A binder at this site had to satisfy two kinds of surface at once: a β-strand offering backbone hydrogen bonds, and a helical face where tyrosines and aliphatic side chains lie among charged groups. Covering the nonpolar parts risks stripping water from those charges without giving them a partner. The target was a PqqD family protein of the HPr-rel-A system from Neptunomonas qingdaonensis, and the binder was a 116-residue nanobody.

Target sequence: MCLINMVDDSSSVFYSSVINMSTALVSIFDDMAVVHEPECDKVRVLSKSVVTVLDYLNRGNKAEDQMLELIGKYCLSLSVHEKNQDESKAYLQHLIEQGIIKKLHDSL

Starting nanobody: QVQLQESGGGLVQPGGSLRLSCAASGDLSSLIEMGWYRQSPGKQRELVATIYGSGIPAHVYSVKGRFTISRENAKNAWYLQMNSLKPEDTGVYYCHALFLSGGESWGQGTQVTVSS

A model of the two together, with the target as the first chain:
């Protein structure tokens, strides 16, 4: 199942990968990664750094501060934490809009 | 401080096989990606294959079907099985580790030569 419907809840916000990295097939072509999800027959072309982030999310959902730090380090090569969080937030929103990362509300 | 040591390189005829080994020592608790790069004569170092933290391998197109990356967590080791070797596979092969901090570790390299 490639899609998970989540009920909007006001408690806590976490982030997860839309791609099930445990079953994904990944091939590298130049500096890009071709990610195939066989269960839903989707293919995406992503940068290698995004795949690294998605794989880390596969180990457990992450809070926003963890996501911003990860994106800053691996996707944006940022060195200054607070000034650069606006770029990391914009990039995180971009990944959400691309349907690659999803926002979760706290649920049992 | 993490240290990486390659072994298994050598001279082999076209069509032959080699198995590269990488032994890692030190604190690996923040390891997020591990793999192999190679540098052919006159070219830049390039990715050959990697394993993500979830255990998923990725290979570059030119070696897909011929090379297989694997890891043995109990020994803190990962391997590159290279089959159907071609002269263009000649180069120095480097073991590589990427950490959550953004830090990287590299081995010193092992020579692979594919020649008649």
């Amino acid at each position: 199942m490639c899609l998970i419907n989540m009920v909007d809840d006001s408690s806590s916000v976490f982030y997860s990968s839309v791609i099930n990295m445990s079953t994904a097939l990944v091939s590298i072509f130049d500096d890009m990664a071709v990610v195939h999800e066989p269960e839903c027959d989707k293919v995406r072309v992503l940068s290698k750094s995004v795949v690294t982030v998605l794989d880390y999310l596969n180990r457990g959902n992450k809070a926003e501060d963890q996501m911003l730090e990860l994106i800053g380090k691996y996707c944006l090569s940022l060195s200054v934490h607070e000034k650069n969080q606006d770029e990391s937030k914009a990039y995180l929103q971009h990944l959400i809009e691309q349907g690659i990362i999803k926002k979760l509300h706290d649920s049992l | 401080q993490v240290q990486l040591q390659e072994s298994g390189g050598g001279l082999v005829q076209p069509g032959g096989s080699l198995r590269l080994s990488c032994a890692a020592s030190g604190d690996l608790s923040s390891l997020i990606e591990m793999g192999w790069y190679r540098q052919s004569p006159g070219k830049q170092r390039e990715l050959v294959a990697t394993i993500y933290g979830s255990g998923i391998p990725a290979h570059v197109y030119s070696v897909k079907g011929r090379f297989t990356i694997s890891r043995e967590n109990a020994k803190n080791a990962w391997y590159l099985q290279m089959n159907s070797l071609k002269p263009e596979d000649t180069g120095v092969y480097y073991c590589h580790a990427l950490f959550l901090s953004g830090g990287e570790s590299w081995g010193q390299g092992t020579q692979v030569t594919v020649s008649s």

All structures and binding effects here were computed, not measured. Numbering runs sequentially along each chain and follows no antibody scheme.

In the starting model, binder H59 and Y61 paired backbone to backbone with target I28, and binder L47, A58 and V60 packed around it. In CDR2, Y52, G53 and S54 gathered at target D55. CDR1 reached target T52, Y56, R59 and Y74, while CDR3 lay against Y56 and Y74. Each variant was built on the working design, meaning the best one so far, and compared with it.

## Variant 1: L98S and L100F

Both mutations fell in CDR3, where L98 rested on target Y74, and L100 touched target Y56 and made a backbone hydrogen bond to Y74. Under the pair, predicted affinity went up, and both were kept.

S98 had no lasting contact, whereas F100 spread across target T52, Y56, L70 and Y74 and added a backbone bond to K73. Binder I32 lost its contact with target Y56, and binder E33 and Y52 lost theirs with T52. The loop may have seated better, though this comparison could not apportion the credit.

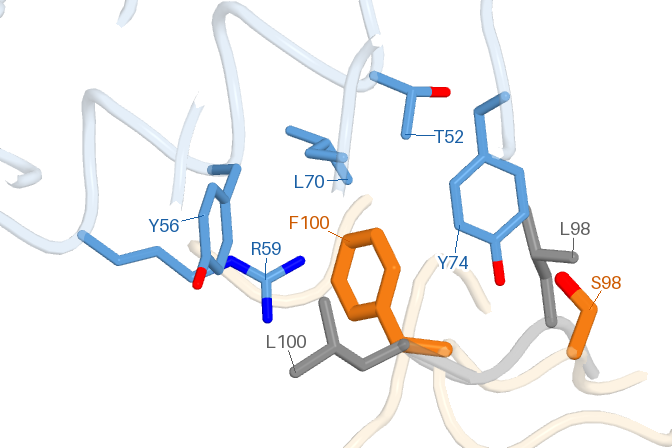
L100F and L98S beside target T52, Y56, R59, L70 and Y74, with old side chains in gray, new ones in orange and target residues in blue. Only one of the repeated predictions is pictured each time, with dashes for its possible hydrogen bonds; only those that persist from model to model count as bonds in the text.

## Variant 2: E33D

By now E33, in CDR1, had no steady partner on the target. The E33D mutant was predicted to bind more avidly than the working design, and replaced it.

D33 had no steady partner either, but the model gained a backbone hydrogen bond from binder S54 to target D55, one also seen at the start. Any benefit of the shorter acid was probably indirect.

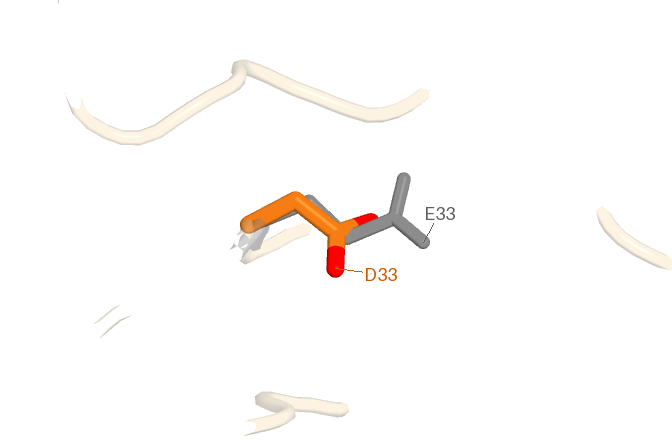
E33D, with no target residue near enough to draw.

## Variant 3: G53A

G53, in CDR2, hydrogen-bonded to target D55 through its backbone. After G53A, the binder showed a large loss in computed affinity, so glycine stayed.

No reliable pose emerged. Glycine can adopt backbone angles that are costly for other residues, and the loop may have used that freedom to face D55.

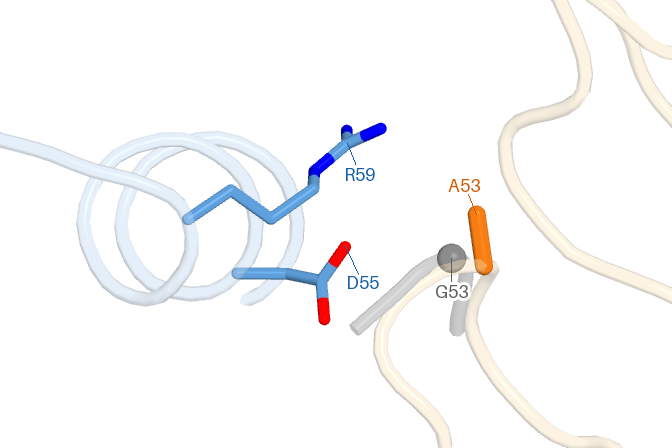
G53A with target D55 and R59.

## Variant 4: I56L

I56, also in CDR2, leaned on target M21. If I had to sum up the prediction for I56L in a word, it would be worse. The mutation was dropped.

Leucine touched target V26 instead, and binder S54 lost its backbone bond to target D55 and its hydrogen bond to N58. Moving the branch point away from the β-carbon may have unsettled that neighboring polar network.

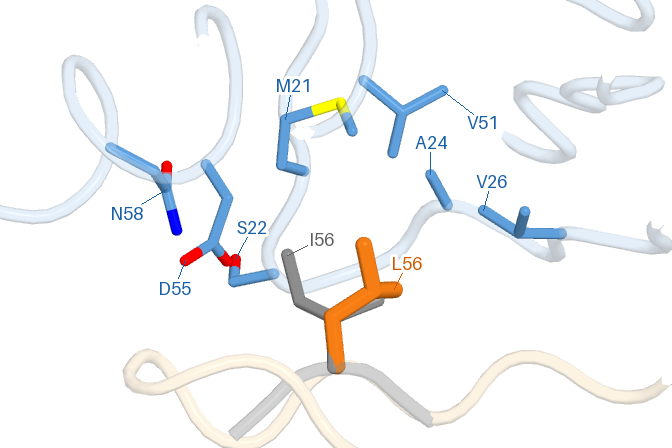
I56L among target residues including M21, V26, D55 and N58.

## Variant 5: Y52N

The CDR2 tyrosine Y52 lay against target V51 and D55. Under Y52N, predicted affinity fell steeply, and the working design stood.

The complex could not be modelled with confidence. My inference is that a short polar amide could not replace the broad surface that the ring laid on the helix.

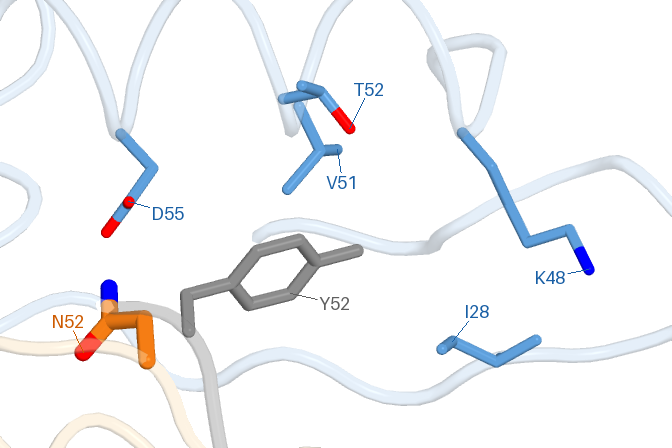
Y52N laid onto the earlier design's pose, with target I28, K48, V51, T52 and D55.

## Variant 6: Y52S

Serine next replaced the same tyrosine over target V51 and D55. The Y52S mutant was expected to bind far less avidly than the working design and was set aside.

Again there was no trustworthy pose. Serine has a hydroxyl but none of tyrosine's reach, and the two results together suggested that the ring's bulk mattered.

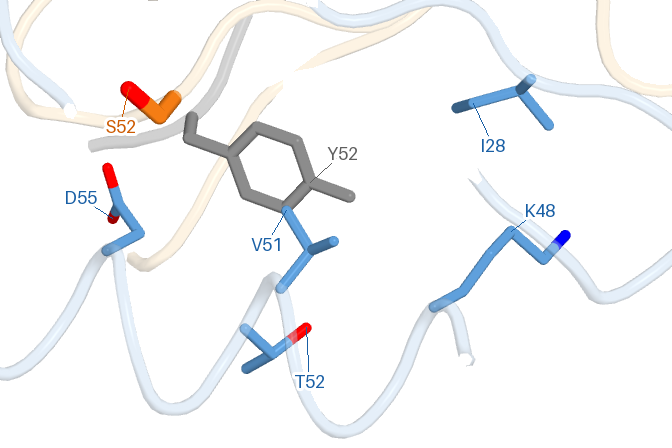
Y52S superimposed on the earlier design's pose, with target I28, K48, V51, T52 and D55.

## Variant 7: S54Y

Binder S54 bonded to target D55 through both backbone and side chain, and also touched and hydrogen-bonded to N58. After S54Y, the binder showed a large predicted loss in affinity, and serine was retained.

The model found no convincing placement. A tyrosine hydroxyl sits much farther from the backbone, so it probably could not serve these close partners.

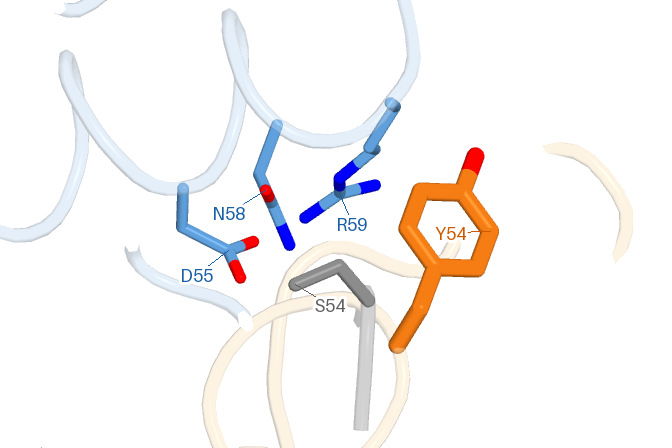
S54Y with target D55, N58 and R59.

## Variant 8: S30N

S30, in CDR1, made no persistent contact with the target. In a word, the prediction for S30N was better, and it joined the working design.

N30 made no persistent contact either, so the interface contacts did not explain the gain.

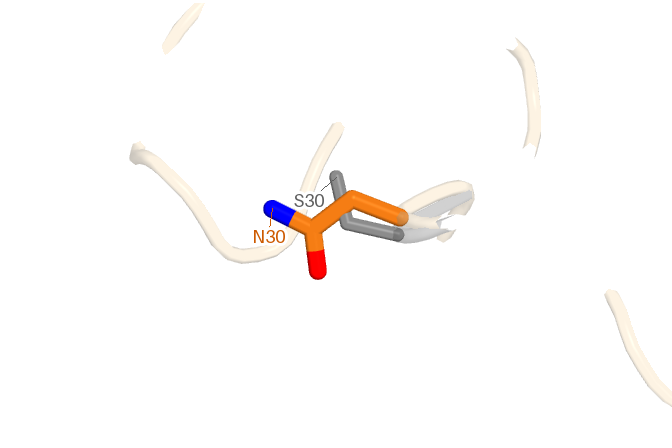
S30N, with no target residue within drawing distance.

## Variant 9: L31A and F100W

L31, in CDR1, made a backbone bond to target R59. Binder F100 touched target T52, Y56, R59, L70 and Y74, with backbone bonds to K73 and Y74. Under L31A and F100W together, modelled affinity went down, and neither was kept.

A31 only grazed R59. W100 preserved most of the packing but lost the R59 contact and the bond to Y74. Binder I32 also lost its bond to R59, and S54 its packing on target N58. A looser hold on R59 was a plausible cause, and either mutation could have produced it.

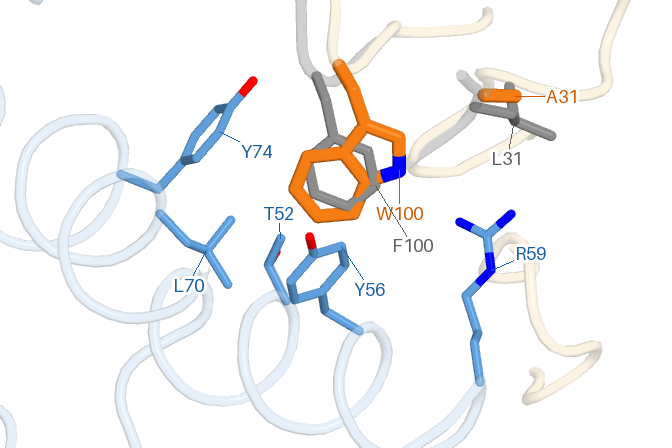
F100W and L31A with target T52, Y56, R59, L70 and Y74.

## Variant 10: S54T and S101A

Binder S54 engaged target D55 and N58, while S101, in CDR3, just brushed target K73 and Y74. The double mutant was predicted to bind far less avidly than the working design and was discarded.

It gave no dependable pose. Given S54Y, I suspected that threonine's extra methyl crowded a tight spot, but S101A was never tested alone and could have contributed.

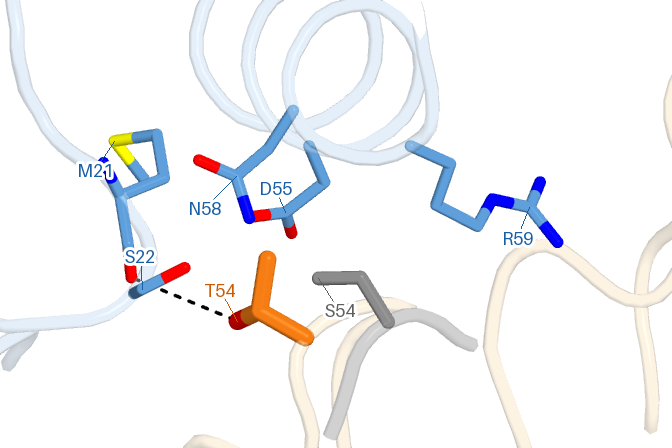
S54T with target M21, S22, D55, N58 and R59.

## Variant 11: F100L

This mutation restored the original leucine where F100 spanned target T52, Y56, R59, L70 and Y74. After F100L, the binder showed a large loss in computed affinity, so the reversion was rejected.

Leucine kept the backbone bonds to K73 and Y74 but packed only against Y56 and Y74. Between these two hydrophobic residues, the flat ring apparently fitted better, which suggested that L100F had contributed to the gain in variant 1.

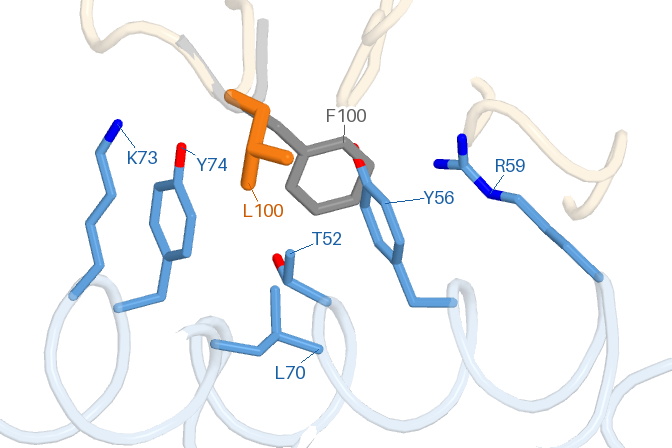
F100L with target T52, Y56, R59, L70, K73 and Y74.

## Variant 12: I32A

I32, in CDR1, rested against target Y74 and made a backbone bond to R59. Put briefly, the prediction for I32A was much worse, and it was not adopted.

Alanine only skimmed target T52, D55 and Y74. Binder D33 and S98 gained hydrogen bonds to Y74, and binder Y52 reached T52, but S54 let go of target N58 and F100 lost its bond to target K73. Removing this much bulk probably let the loops shift, at a cost the new contacts did not repay.

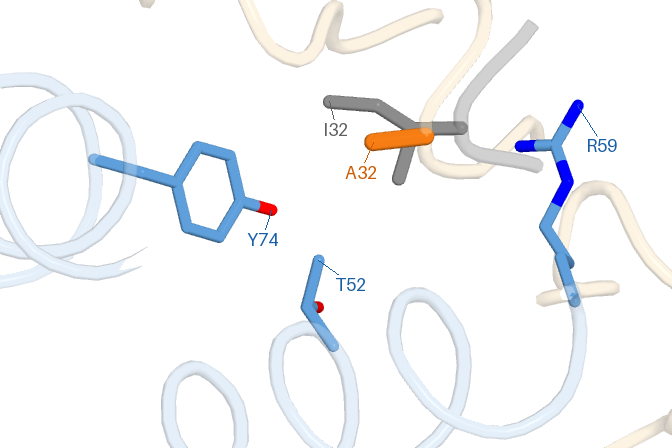
I32A with target T52, R59 and Y74.

## Variant 13: F100D

Here a small acid replaced the CDR3 ring that covered target T52, Y56, R59, L70 and Y74. Under F100D, predicted affinity went up, and aspartate was carried forward.

D100 kept only the backbone bond to target K73, and binder I32 lost its bond to R59, so the contacts did not account for the result. The carboxylate may have been attracted to the nearby positive charges of K73 and R59, although no salt bridge was seen. Leucine would have offered neither that attraction nor the ring's broad packing.

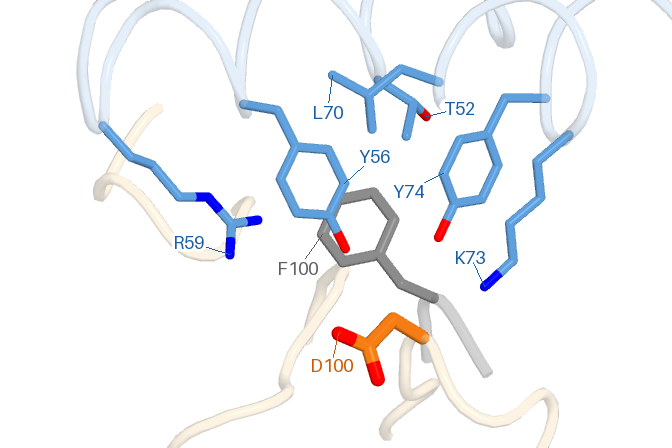
F100D with target T52, Y56, R59, L70, K73 and Y74.

## Variant 14: L31Q

Binder L31 still met target R59 through a backbone hydrogen bond. The L31Q mutant was expected to bind about as well as the working design, and leucine stayed.

Glutamine made the same bond. A main-chain contact can tolerate a change of side chain, which probably explained the tie.

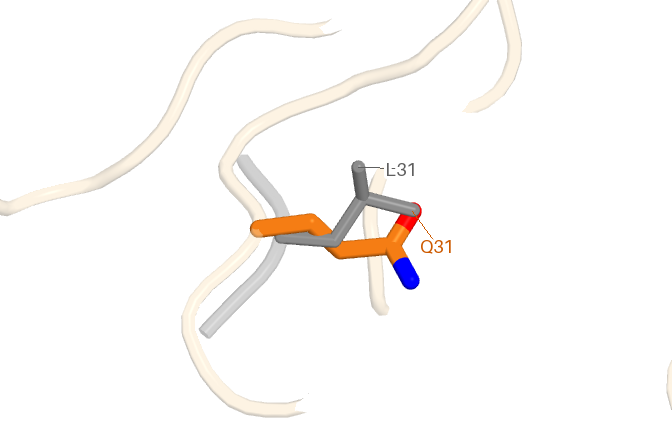
L31Q, with no target residue close enough to show.

## Variant 15: I32V and I56V

Each of two binder isoleucines lost a methyl group: I32, which touched target Y74, and I56, which now touched target M21, D55 and N58. After the pair, the binder showed a predicted gain in affinity, and both valines were kept.

V32 gave up Y74 but recovered the backbone bond to target R59, while V56 touched only M21. Trimming while preserving the β-branch may have eased the fit, though neither mutation was tested separately.

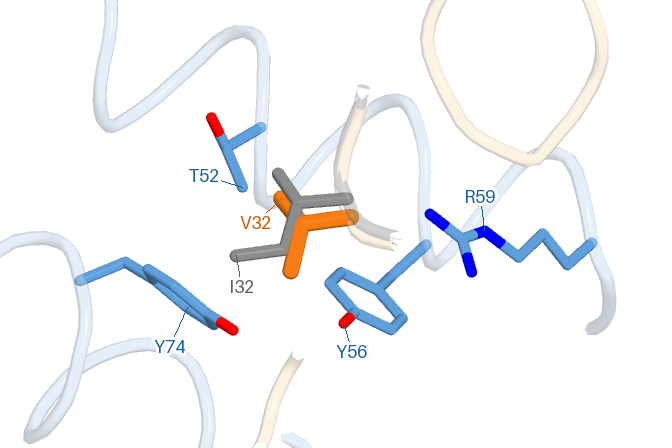
I32V with target T52, Y56, R59 and Y74.

## Variant 16: L31I and S54R

Binder L31 held target R59 by its backbone, and S54 bonded to target D55 and N58. My short summary of the prediction for L31I with S54R would be far worse. Neither was retained.

No credible pose was found. Arginine could in principle pair with D55, but it was probably too long for serine's place. That fitted the other mutations at position 54, without excluding a cost from L31I.

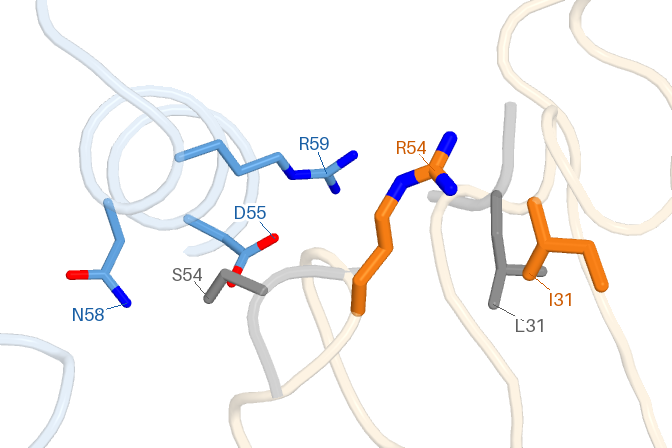
S54R and L31I laid onto the earlier design's pose, with target D55, N58 and R59.

## Variant 17: V32Y

Binder V32 contacted the target through its backbone bond to R59. Under V32Y, computed affinity dropped sharply, so valine remained.

The binder could not be placed with confidence. With alanine apparently too small here, tyrosine was probably too large.

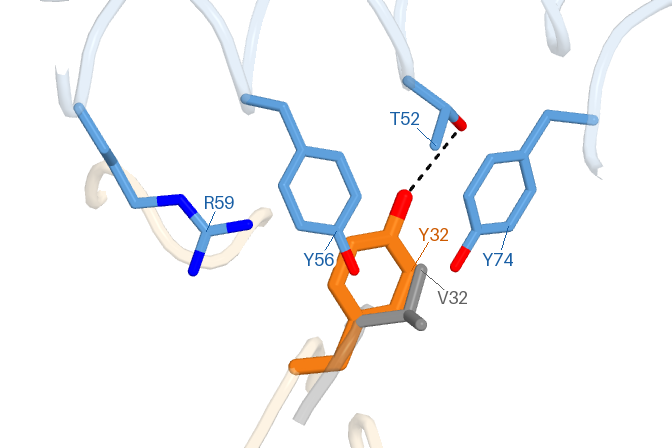
V32Y with target T52, Y56, R59 and Y74.

## Variant 18: G53F

This mutation put a ring on the CDR2 glycine whose backbone bonded to target D55. The G53F mutant was predicted to bind less avidly than the working design and was dropped.

F53 lay against target R59, but its D55 bond was gone, as was the bond from binder L31 to R59. Alanine had suffered more, in an earlier background, so size alone was no explanation. Perhaps both disturbed the backbone and the ring's packing partly compensated.

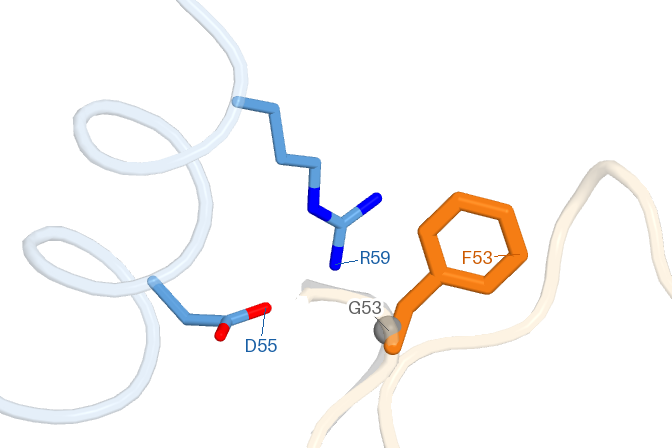
G53F with target D55 and R59.

## Variant 19: V32W and V56I

Binder V32 bonded through its backbone to target R59, and V56 sat against target M21. After V32W and V56I, the binder showed a large loss in predicted affinity, and both valines stayed.

There was no reliable pose to inspect. Tryptophan was the likelier cause, since earlier working designs had accommodated I56 and tyrosine at position 32 had also fared badly, but the pair did not isolate it.

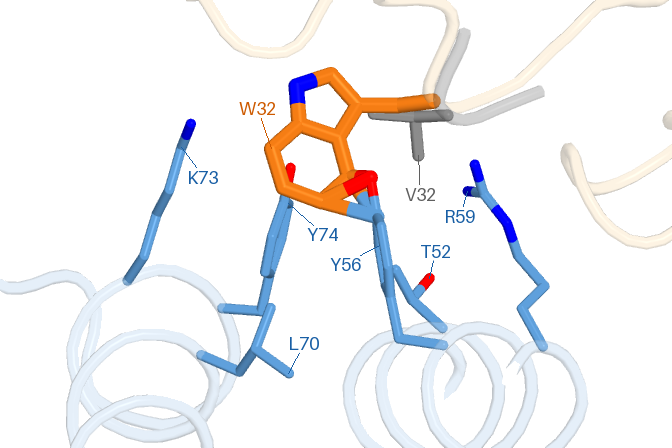
V32W with target T52, Y56, R59, L70, K73 and Y74.

## The final design and the site's preferences

The best design was variant 15, carrying S30N, I32V, E33D, I56V, L98S and L100D relative to the start. It was predicted to bind far better than the starting nanobody, with a confidently modelled interface.

Final sequence: QVQLQESGGGLVQPGGSLRLSCAASGDLSNLVDMGWYRQSPGKQRELVATIYGSGVPAHVYSVKGRFTISRENAKNAWYLQMNSLKPEDTGVYYCHASFDSGGESWGQGTQVTVSS

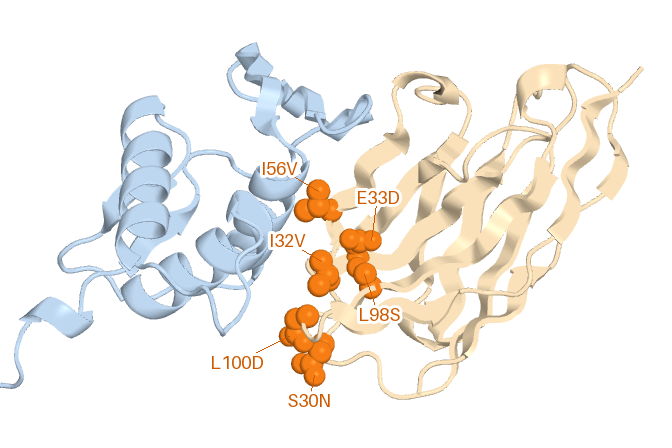
The whole final complex, with the target in pale blue, the binder in pale orange and side chains that differ from the start as orange spheres.

The predictions favored a CDR2 fitted closely around target D55: an aromatic Y52 over target V51 and D55, glycine at binder position 53, and a small hydroxyl-bearing S54 bonding to target D55 and N58. At binder position 56 they favored a β-branched aliphatic residue against target M21. Binder H59 and Y61 paired with the target strand, while L47, A58 and V60 covered target I28. None of those five was mutated, so their side-chain preferences remained untested.

In CDR1, the backbones of positions 31 and 32 held target R59. Position 31 accepted leucine or glutamine, while 32 did best with a medium-sized aliphatic residue, valine or isoleucine. N30 and D33 helped without steady contacts. In CDR3, position 100 bonded through its backbone to target K73, and aspartate was favored over phenylalanine, and phenylalanine over leucine, so more contact did not always mean better predicted binding.

The predictions argued against small polar replacements for binder Y52, a side chain at 53, anything larger than serine at 54, leucine at 56 or 100, and either alanine or a large aromatic at 32.